Designing a minibinder for a Flavobacteriaceae inclusion body protein

How does a helical protein grip a surface made of strands and loops? This site, on an inclusion body protein from Flavobacteriaceae, mixes nonpolar side chains with polar ones and exposed backbone. A binder has to cover the nonpolar parts while compensating the polar groups for the water they lose.

Target sequence: MAKTINILSVIDVETILANKIPAGTATNPTSLGSYGTSDIYVYMITSRGYIDSADKNRADSELVIDANAGDTIQWELTCPGSGLQHDAIIAGVNPGSEPNPPSISTPVPVVTYRNIYDTAGLPGYQIVKQTDYCSNVLATGTTQYSISFQIMDNLGNSLGYYFWDPFVKVMNTEDYLRERKAYLKKQEAVV

Starting binder, 65 residues: MRTLEELKAIAESGKPLSKEEYAEIMSQLQQHINNAESEEEFLETLKIMKIADIVNWEQQKALKQ

Structure prediction before any mutation:
Amino acid sequence: MAKTINILSVIDVETILANKIPAGTATNPTSLGSYGTSDIYVYMITSRGYIDSADKNRADSELVIDANAGDTIQWELTCPGSGLQHDAIIAGVNPGSEPNPPSISTPVPVVTYRNIYDTAGLPGYQIVKQTDYCSNVLATGTTQYSISFQIMDNLGNSLGYYFWDPFVKVMNTEDYLRERKAYLKKQEAVV
Amino acid sequence: MRTLEELKAIAESGKPLSKEEYAEIMSQLQQHINNAESEEEFLETLKIMKIADIVNWEQQKALKQ
């Protein structure tokens, strides 16, 4: 059965601004990798069951997920204190040139409508429109791709565009099932 | 919602698609993946998706050059 892999990227906007990384543009975003390592600025989070067993640095900027053909990947992006002083907004997801063609389809924007609940235990919420990116998983292989985003302040001003380059690993069915079996066995052993 | 036959015809035509048309086609193909009732249907739909993706990928590469 095909699944959707949700990846949440969390941007450390405070550190980007404190380090005075030059603002990029929508068509020429600034590479975070050029200012140290992207691990300084980005946390990538998904369900632990999707994280490749070789990925030792959970929630870093070089997340490696295990996917299978027929899956979808959906990327969303935020920052600590989102919507207060600053916000970080996903601006694009683009596969690199290797492999050729990439193991995932060209990611496209997808508009979502989300319930944002006010208070635990109460049913009140607001519906918030958000643009995410979605891709189809097509073929075995490892694709490096870029994620770009914009930083906004709370007055509607752009503070620039930035990007980094993580990976997705598309496994064949046998390798995928083996990785899942190993993950479930680890969960069984944990006390 | 297009049928697999209609989607196959579009993908195999090799004609450039707008960003919006590509997104729509890939979404409809994903619905066929999710609703596939046989391994044969799943594999055929995946094949069509790969064709549409290759056409789009080559278009994107040409525009960047």
């Amino acid at each position: 059965m095909a699944k959707t892999i949700n990846i949440l990227s969390v941007i450390d906007v405070e550190t980007i601004l404190a380090n005075k990384i030059p603002a990029g543009t929508a068509t020429n975003p600034t590479s975070l990798g050029s200012y140290g390592t992207s691990d300084i600025y980005v946390y990538m989070i998904t369900s632990r069951g999707y994280i490749d067993s070789a990925d030792k640095n959970r929630a870093d900027s070089e997340l490696v997920i295990d996917a299978n053909a027929g899956d979808t990947i959906q990327w969303e992006l935020t920052c600590p204190g989102s919507g207060l002083q600053h916000d970080a907004i996903i601006a694009g997801v683009n596969p690199g040139s290797e492999p050729n063609p990439p193991s995932i389809s060209t990611p496209v924007p997808v508009v979502t409508y989300r319930n944002i609940y006010d208070t635990a235990g109460l049913p009140g919420y607001q519906i918030v429109k958000q643009t995410d990116y979605c891709s189809n998983v097509l073929a075995t292989g490892t694709t490096q791709y870029s994620i770009s985003f914009q930083i906004m302040d709370n007055l509607g001003n752009s503070l620039g565009y930035y990007f980094w380059d993580p990976f997705v690993k598309v496994m064949n069915t046998e390798d995928y099932l083996r990785e899942r079996k190993a993950y479930l066995k680890k969960q069984e052993a944990v006390v | 919602m297009r049928t697999l036959e209609e989607l196959k015809a579009i993908a195999e035509s090799g004609k450039p698609l707008s960003k919006e048309e590509y997104a729509e086609i890939m979404s409809q193909l994903q619905q066929h993946i999710n609703n596939a009732e046989s391994e044969e249907e799943f594999l055929e739909t995946l094949k069509i998706m790969k064709i549409a993706d290759i056409v789009n990928w080559e278009q994107q590469k040409a525009l960047k050059q």

All structures and binding changes here are computed by a model, not measured. Each variant edits the binder that is the running best, initially the starting design.

How does the Y22S variant stack up against the running best on binding?

Prediction: Behind it. On the binder's second helix, Y22 lies against target T106 and V108 and hydrogen-bonds to the T106 backbone. The model cannot place the variant reliably, but serine is probably too short to do either job.

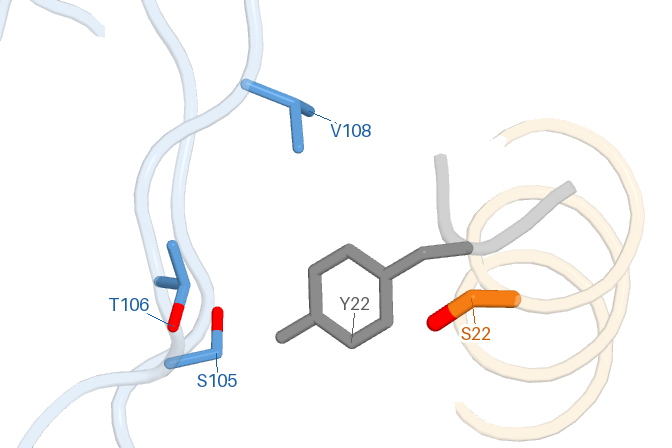
Y22S beside target S105, T106 and V108, with the old side chain gray, the new one orange and target residues blue. Here and below, any dashes link polar atoms that lie close in one sampled model; the text follows the consensus of the predictions, so the two can differ.

Do Y22Q and I33T together affect how the binder binds the target?

Prediction: They seem to: binding weakens. Glutamine can form hydrogen bonds but lacks the ring of binder Y22, while threonine shrinks the second-helix side chain that meets target G70. The new pose is uncertain, and either edit could be responsible.

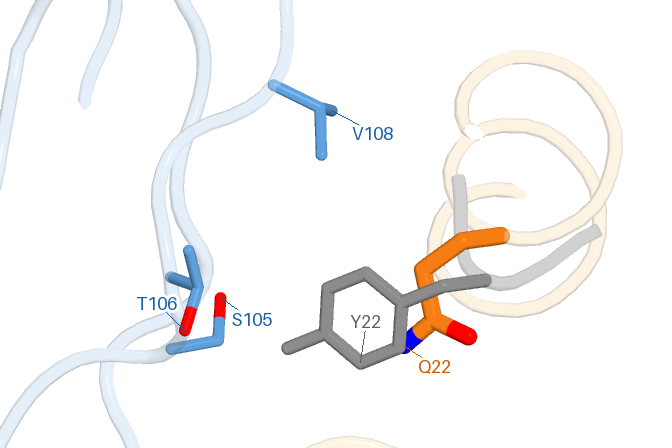
Y22Q with target S105, T106 and V108.

Does F42I reduce how well the binder holds onto the target?

Prediction: Yes, the hold is reduced. F42, on the binder's third helix, rests against target G70. Glycine leaves its backbone accessible, which may suit a flat ring better than branched isoleucine, though there is no dependable pose to check.

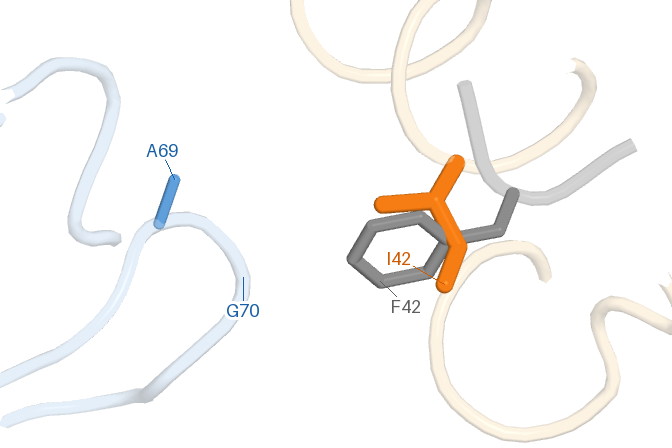
F42I with target A69 and G70.

Is the I33K variant worse at binding the target than the running best?

Prediction: No, it is better. Isoleucine simply leans on target G70. Lysine keeps that contact, lies along target N136, and hydrogen-bonds to T72, N136 and the G70 backbone. Its long stem and amino tip appear to suit this polar patch. Binder Q30 gives up its own bond to G70, while binder F42 gains contact with target A2, L46 with G70, and K50 bonds to the target's L138 backbone. I33K is carried forward.

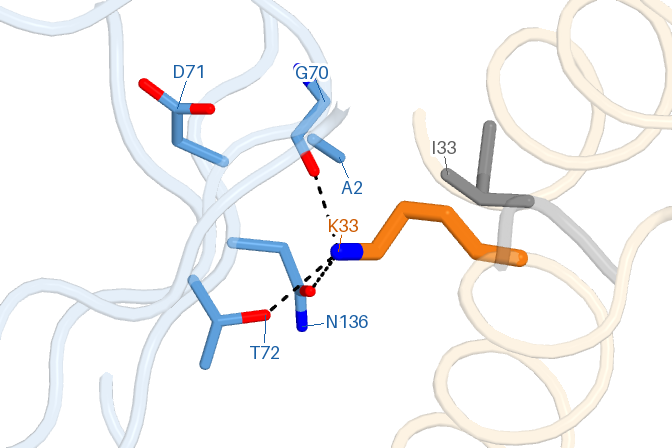
I33K with target A2, G70, D71, T72 and N136.

Gain, loss or no change from M49R?

Prediction: A large loss. M49, on the binder's third helix, sits against target N136. Arginine may bring too much bulk and charge to a spot that binder K33 also reaches. The variant's pose is too uncertain for its contacts to be trusted.

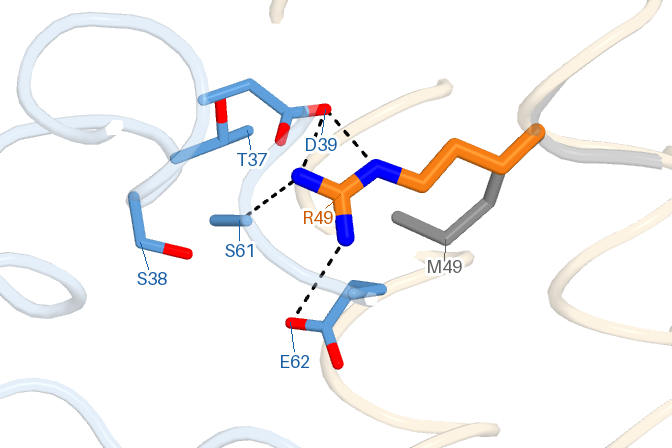
M49R, with the old binder laid onto the new pose, near target T37, S38, D39, S61 and E62.

Should M49R with D53L take priority when choosing which binders to make?

Prediction: No, binding falls sharply. Besides replacing the methionine, this removes third-helix D53, which touches target S105 and L138 and bonds to the T106 backbone. A leucine side chain cannot make that bond. No reliable pose emerges, and since M49R alone does so poorly, the effect of D53L is unclear.

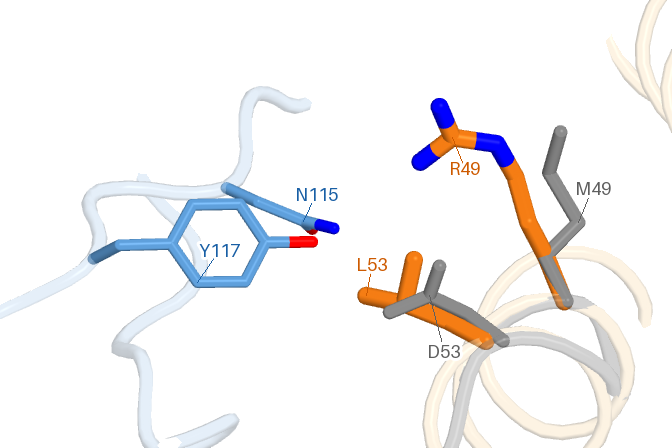
D53L and M49R, with the old binder laid onto the new pose, near target N115 and Y117.

How does the variant with Y22R and N34H compare with the running best?

Prediction: Far behind it. Binder Y22 covers target T106 and V108, whereas N34, on the same helix, only grazes target T72. Losing the tyrosine is a plausible cause, given Y22S, but the paired edits and an unsettled pose leave the size of the drop unexplained.

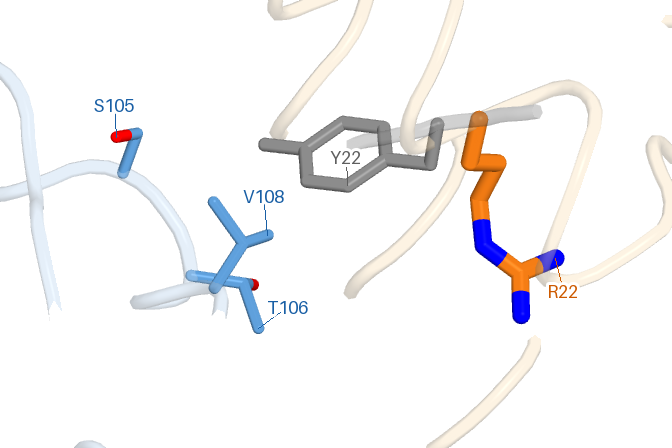
Y22R with target S105, T106 and V108.

Do N34Y and W57Y make a difference to binding?

Prediction: They seem to: binding weakens. Third-helix W57 lies against the target's loop residues S97, P101 and P102 and bonds to N100. Y57 instead bonds to the S97 backbone and touches N100 and both prolines. Binder Y34 adds bonds to target T4 and T72, as do binder Q30 to T72 and D53 to T106. Extra hydrogen bonds thus guarantee nothing. The smaller ring at 57 may be the cost, though the edits are not separated.

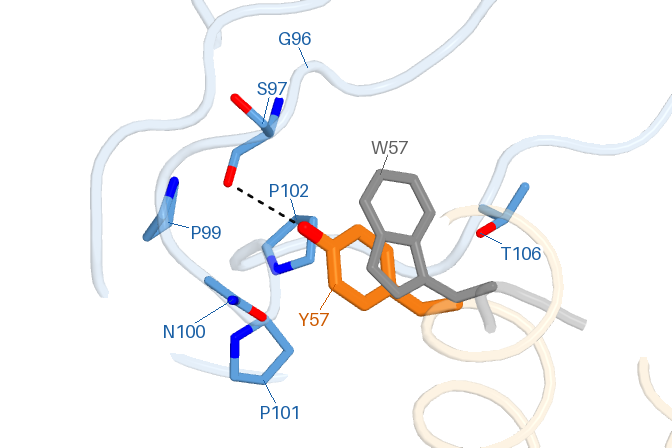
W57Y with target S97, N100, P101, P102 and nearby residues.

Does F42L loosen the binder's hold on the target?

Prediction: Yes, the hold is reduced. Binder F42 touches target A2 and G70, while leucine makes no lasting contact. Together with F42I, this suggests that being nonpolar is not enough here, and that the ring's reach and flat face matter.

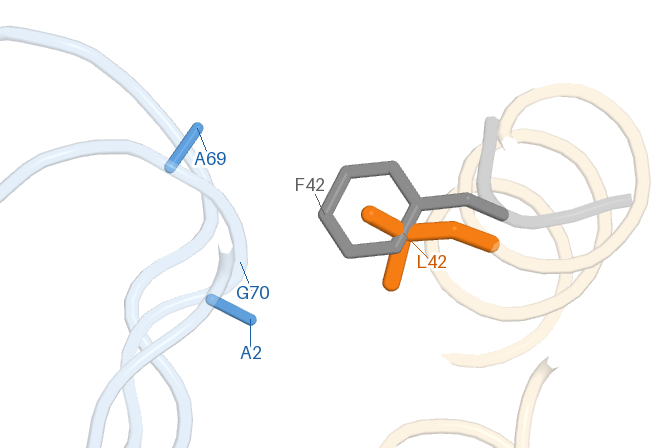
F42L with target A2, A69 and G70.

Is the variant with D53N and I54E a poorer binder than the running best?

Prediction: No, it is better. Binder N53 keeps aspartate's contacts with target S105 and L138 and its bond to the T106 backbone. Neighboring position 54 has no consistent target contact before or after. Binder Y22 regains a bond to the T106 backbone that is absent in the I33K design.

These contacts explain little. A neutral amide may be easier to bury than aspartate, and glutamate may suit an exposed position, but neither edit can be credited alone. Both are carried forward.

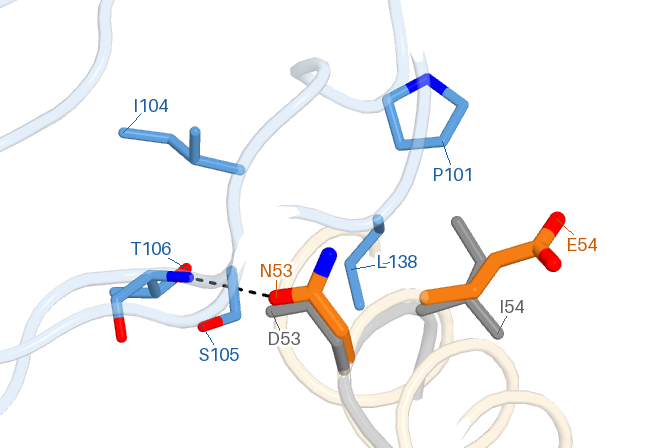
D53N and I54E with target P101, I104, S105, T106 and L138.

Gain, loss or no change from Q30N with N53S?

Prediction: A large loss. On the binder's second helix, N30 keeps glutamine's bond to target N136 and adds one to T72, but no longer nestles against N136. Binder S53 retains only target S105, losing L138 and the T106 backbone bond, and binder Y22 loses its bond to that backbone too. Both side chains are shorter, so lost reach at either could contribute.

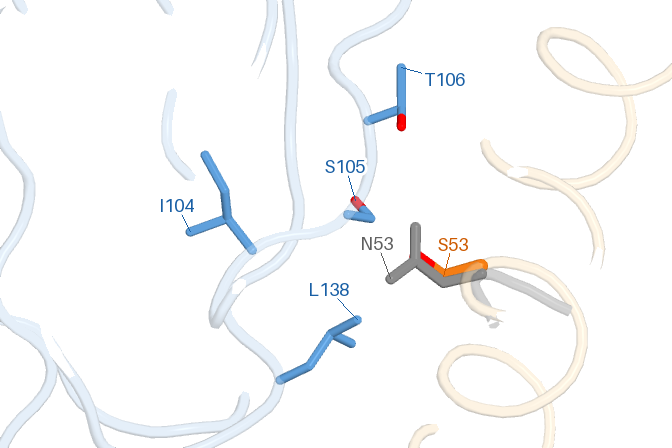
N53S with target I104, S105, T106 and L138.

Should S27L take priority when choosing which binders to make?

Prediction: Yes, binding rises. S27, on the binder's second helix, has no persistent contact with the target. Leucine reaches target V108 and V110, probably shielding a nonpolar patch of strand from water. S27L is carried forward.

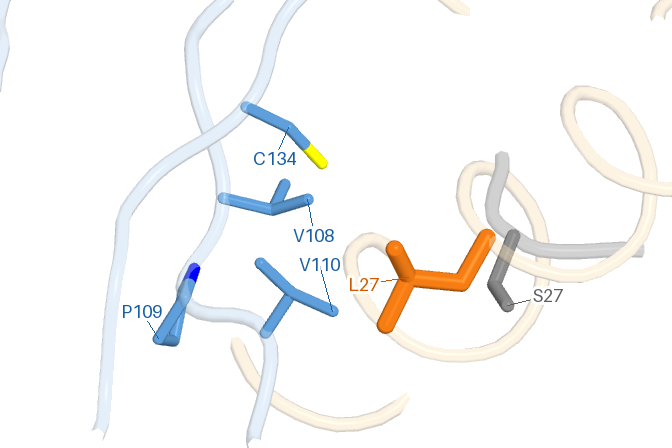
S27L with target V108, P109, V110 and C134.

Where does the W57H variant stand against the running best?

Prediction: Behind it. Histidine still meets target S97 and P102 but loses tryptophan's contact with P101 and its bond to N100. Binder K61 also loses a bond to N100. The smaller ring seems unable to span this loop.

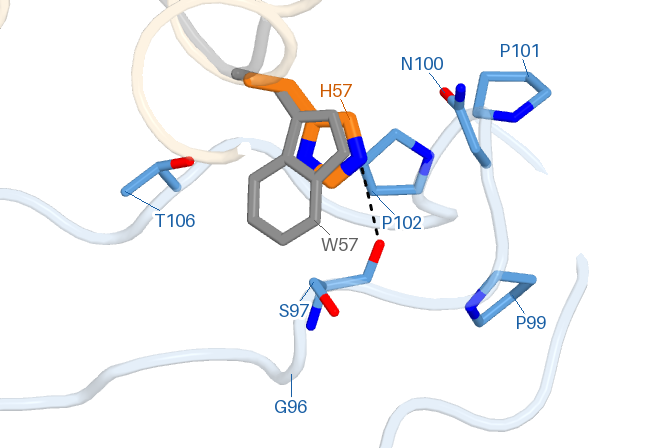
W57H with target S97, N100, P101, P102 and nearby residues.

Do K33N and L46T affect how the binder binds?

Prediction: They seem to: binding weakens greatly. Binder N33 keeps the bond to the target's G70 backbone but none of lysine's other contacts, including those with T72 and N136. On the third helix, T46 only brushes target G70, where leucine sits snugly. Binder Q30 gains contact with target T72, apparently too little to make up for the shorter side chains, whose separate costs are unknown.

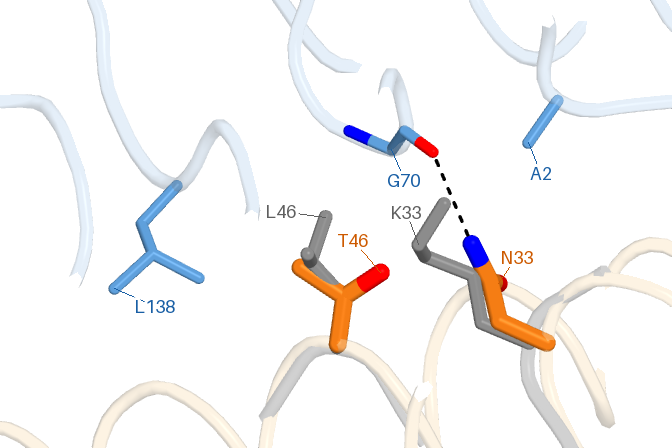
K33N and L46T, with the old binder laid onto the new pose, near target A2, G70 and L138.

Does L27F reduce the binder's hold on the target?

Prediction: Yes, the hold is reduced. Binder L27 fits against target V108 and V110, whereas phenylalanine finds no stable contact. Since both serine and phenylalanine trail leucine, shape probably matters here as much as nonpolar character.

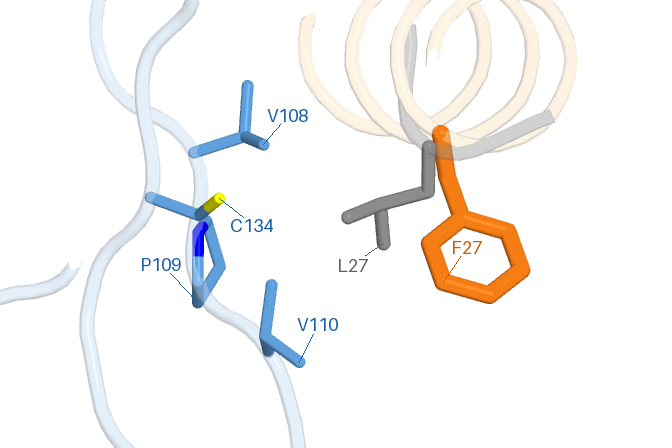
L27F with target V108, P109, V110 and C134.

Is the M26Q variant worse at binding than the running best?

Prediction: Yes, it is worse. M26, on the binder's second helix, only skims target S105, and glutamine just brushes S105 and N136. However, binder Y22 loses its bond to the target's T106 backbone, and binder K33 loses its grip on target N136. Methionine may help indirectly, by keeping other interface residues in position.

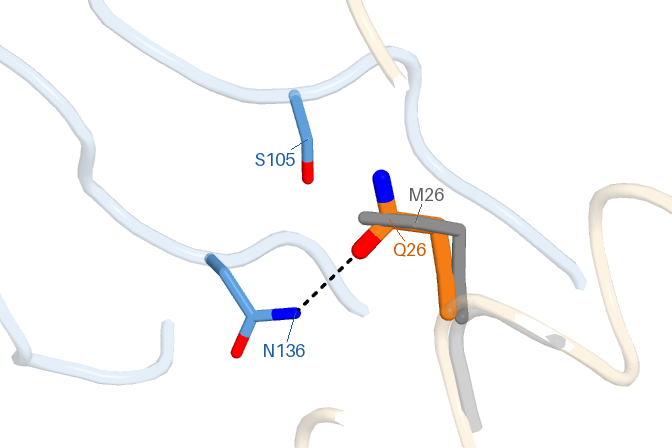
M26Q with target S105 and N136.

The best design overall carries S27L, I33K, D53N and I54E. It is predicted to bind far better than the start, and its interface is modelled with confidence.

Final sequence: MRTLEELKAIAESGKPLSKEEYAEIMLQLQQHKNNAESEEEFLETLKIMKIANEVNWEQQKALKQ

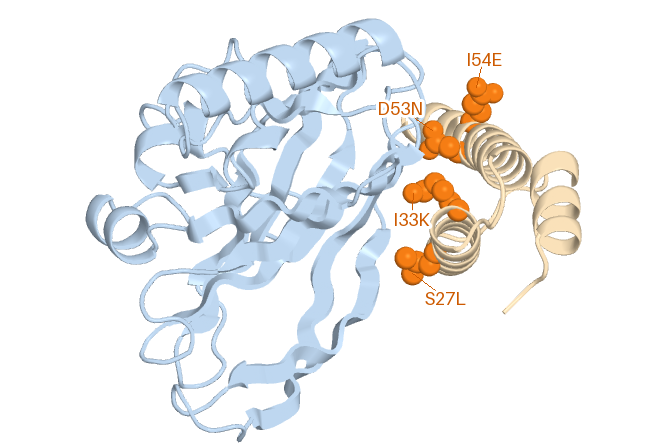
The whole final complex, with the target pale blue, the binder pale orange and side chains that differ from the start as orange spheres.

What does this target want from a binder? On the binder's second helix, the predictions favor tyrosine at 22 against target T106 and V108, leucine at 27 over V108 and V110, and a long hydrogen-bond donor, lysine, at 33 to reach G70, T72 and N136. They also favor keeping methionine at 26, despite its slight direct contact.

On the third helix, they favor phenylalanine at 42 against target A2 and G70, methionine at 49 beside N136, and a broad tryptophan ring at 57 across the proline-rich loop. Binder Q30, L46 and the N53 and E54 pair also belong to the favored design, with N53 bonding to the target's T106 backbone, though their support comes only from combined edits.

The predictions argue against shortening side chains that already reach the target, swapping out the interface's aromatic rings, and placing arginine at 49 or phenylalanine at 27. They favor side chains whose length and shape fit the surface, and do not reward added hydrogen bonds for their own sake.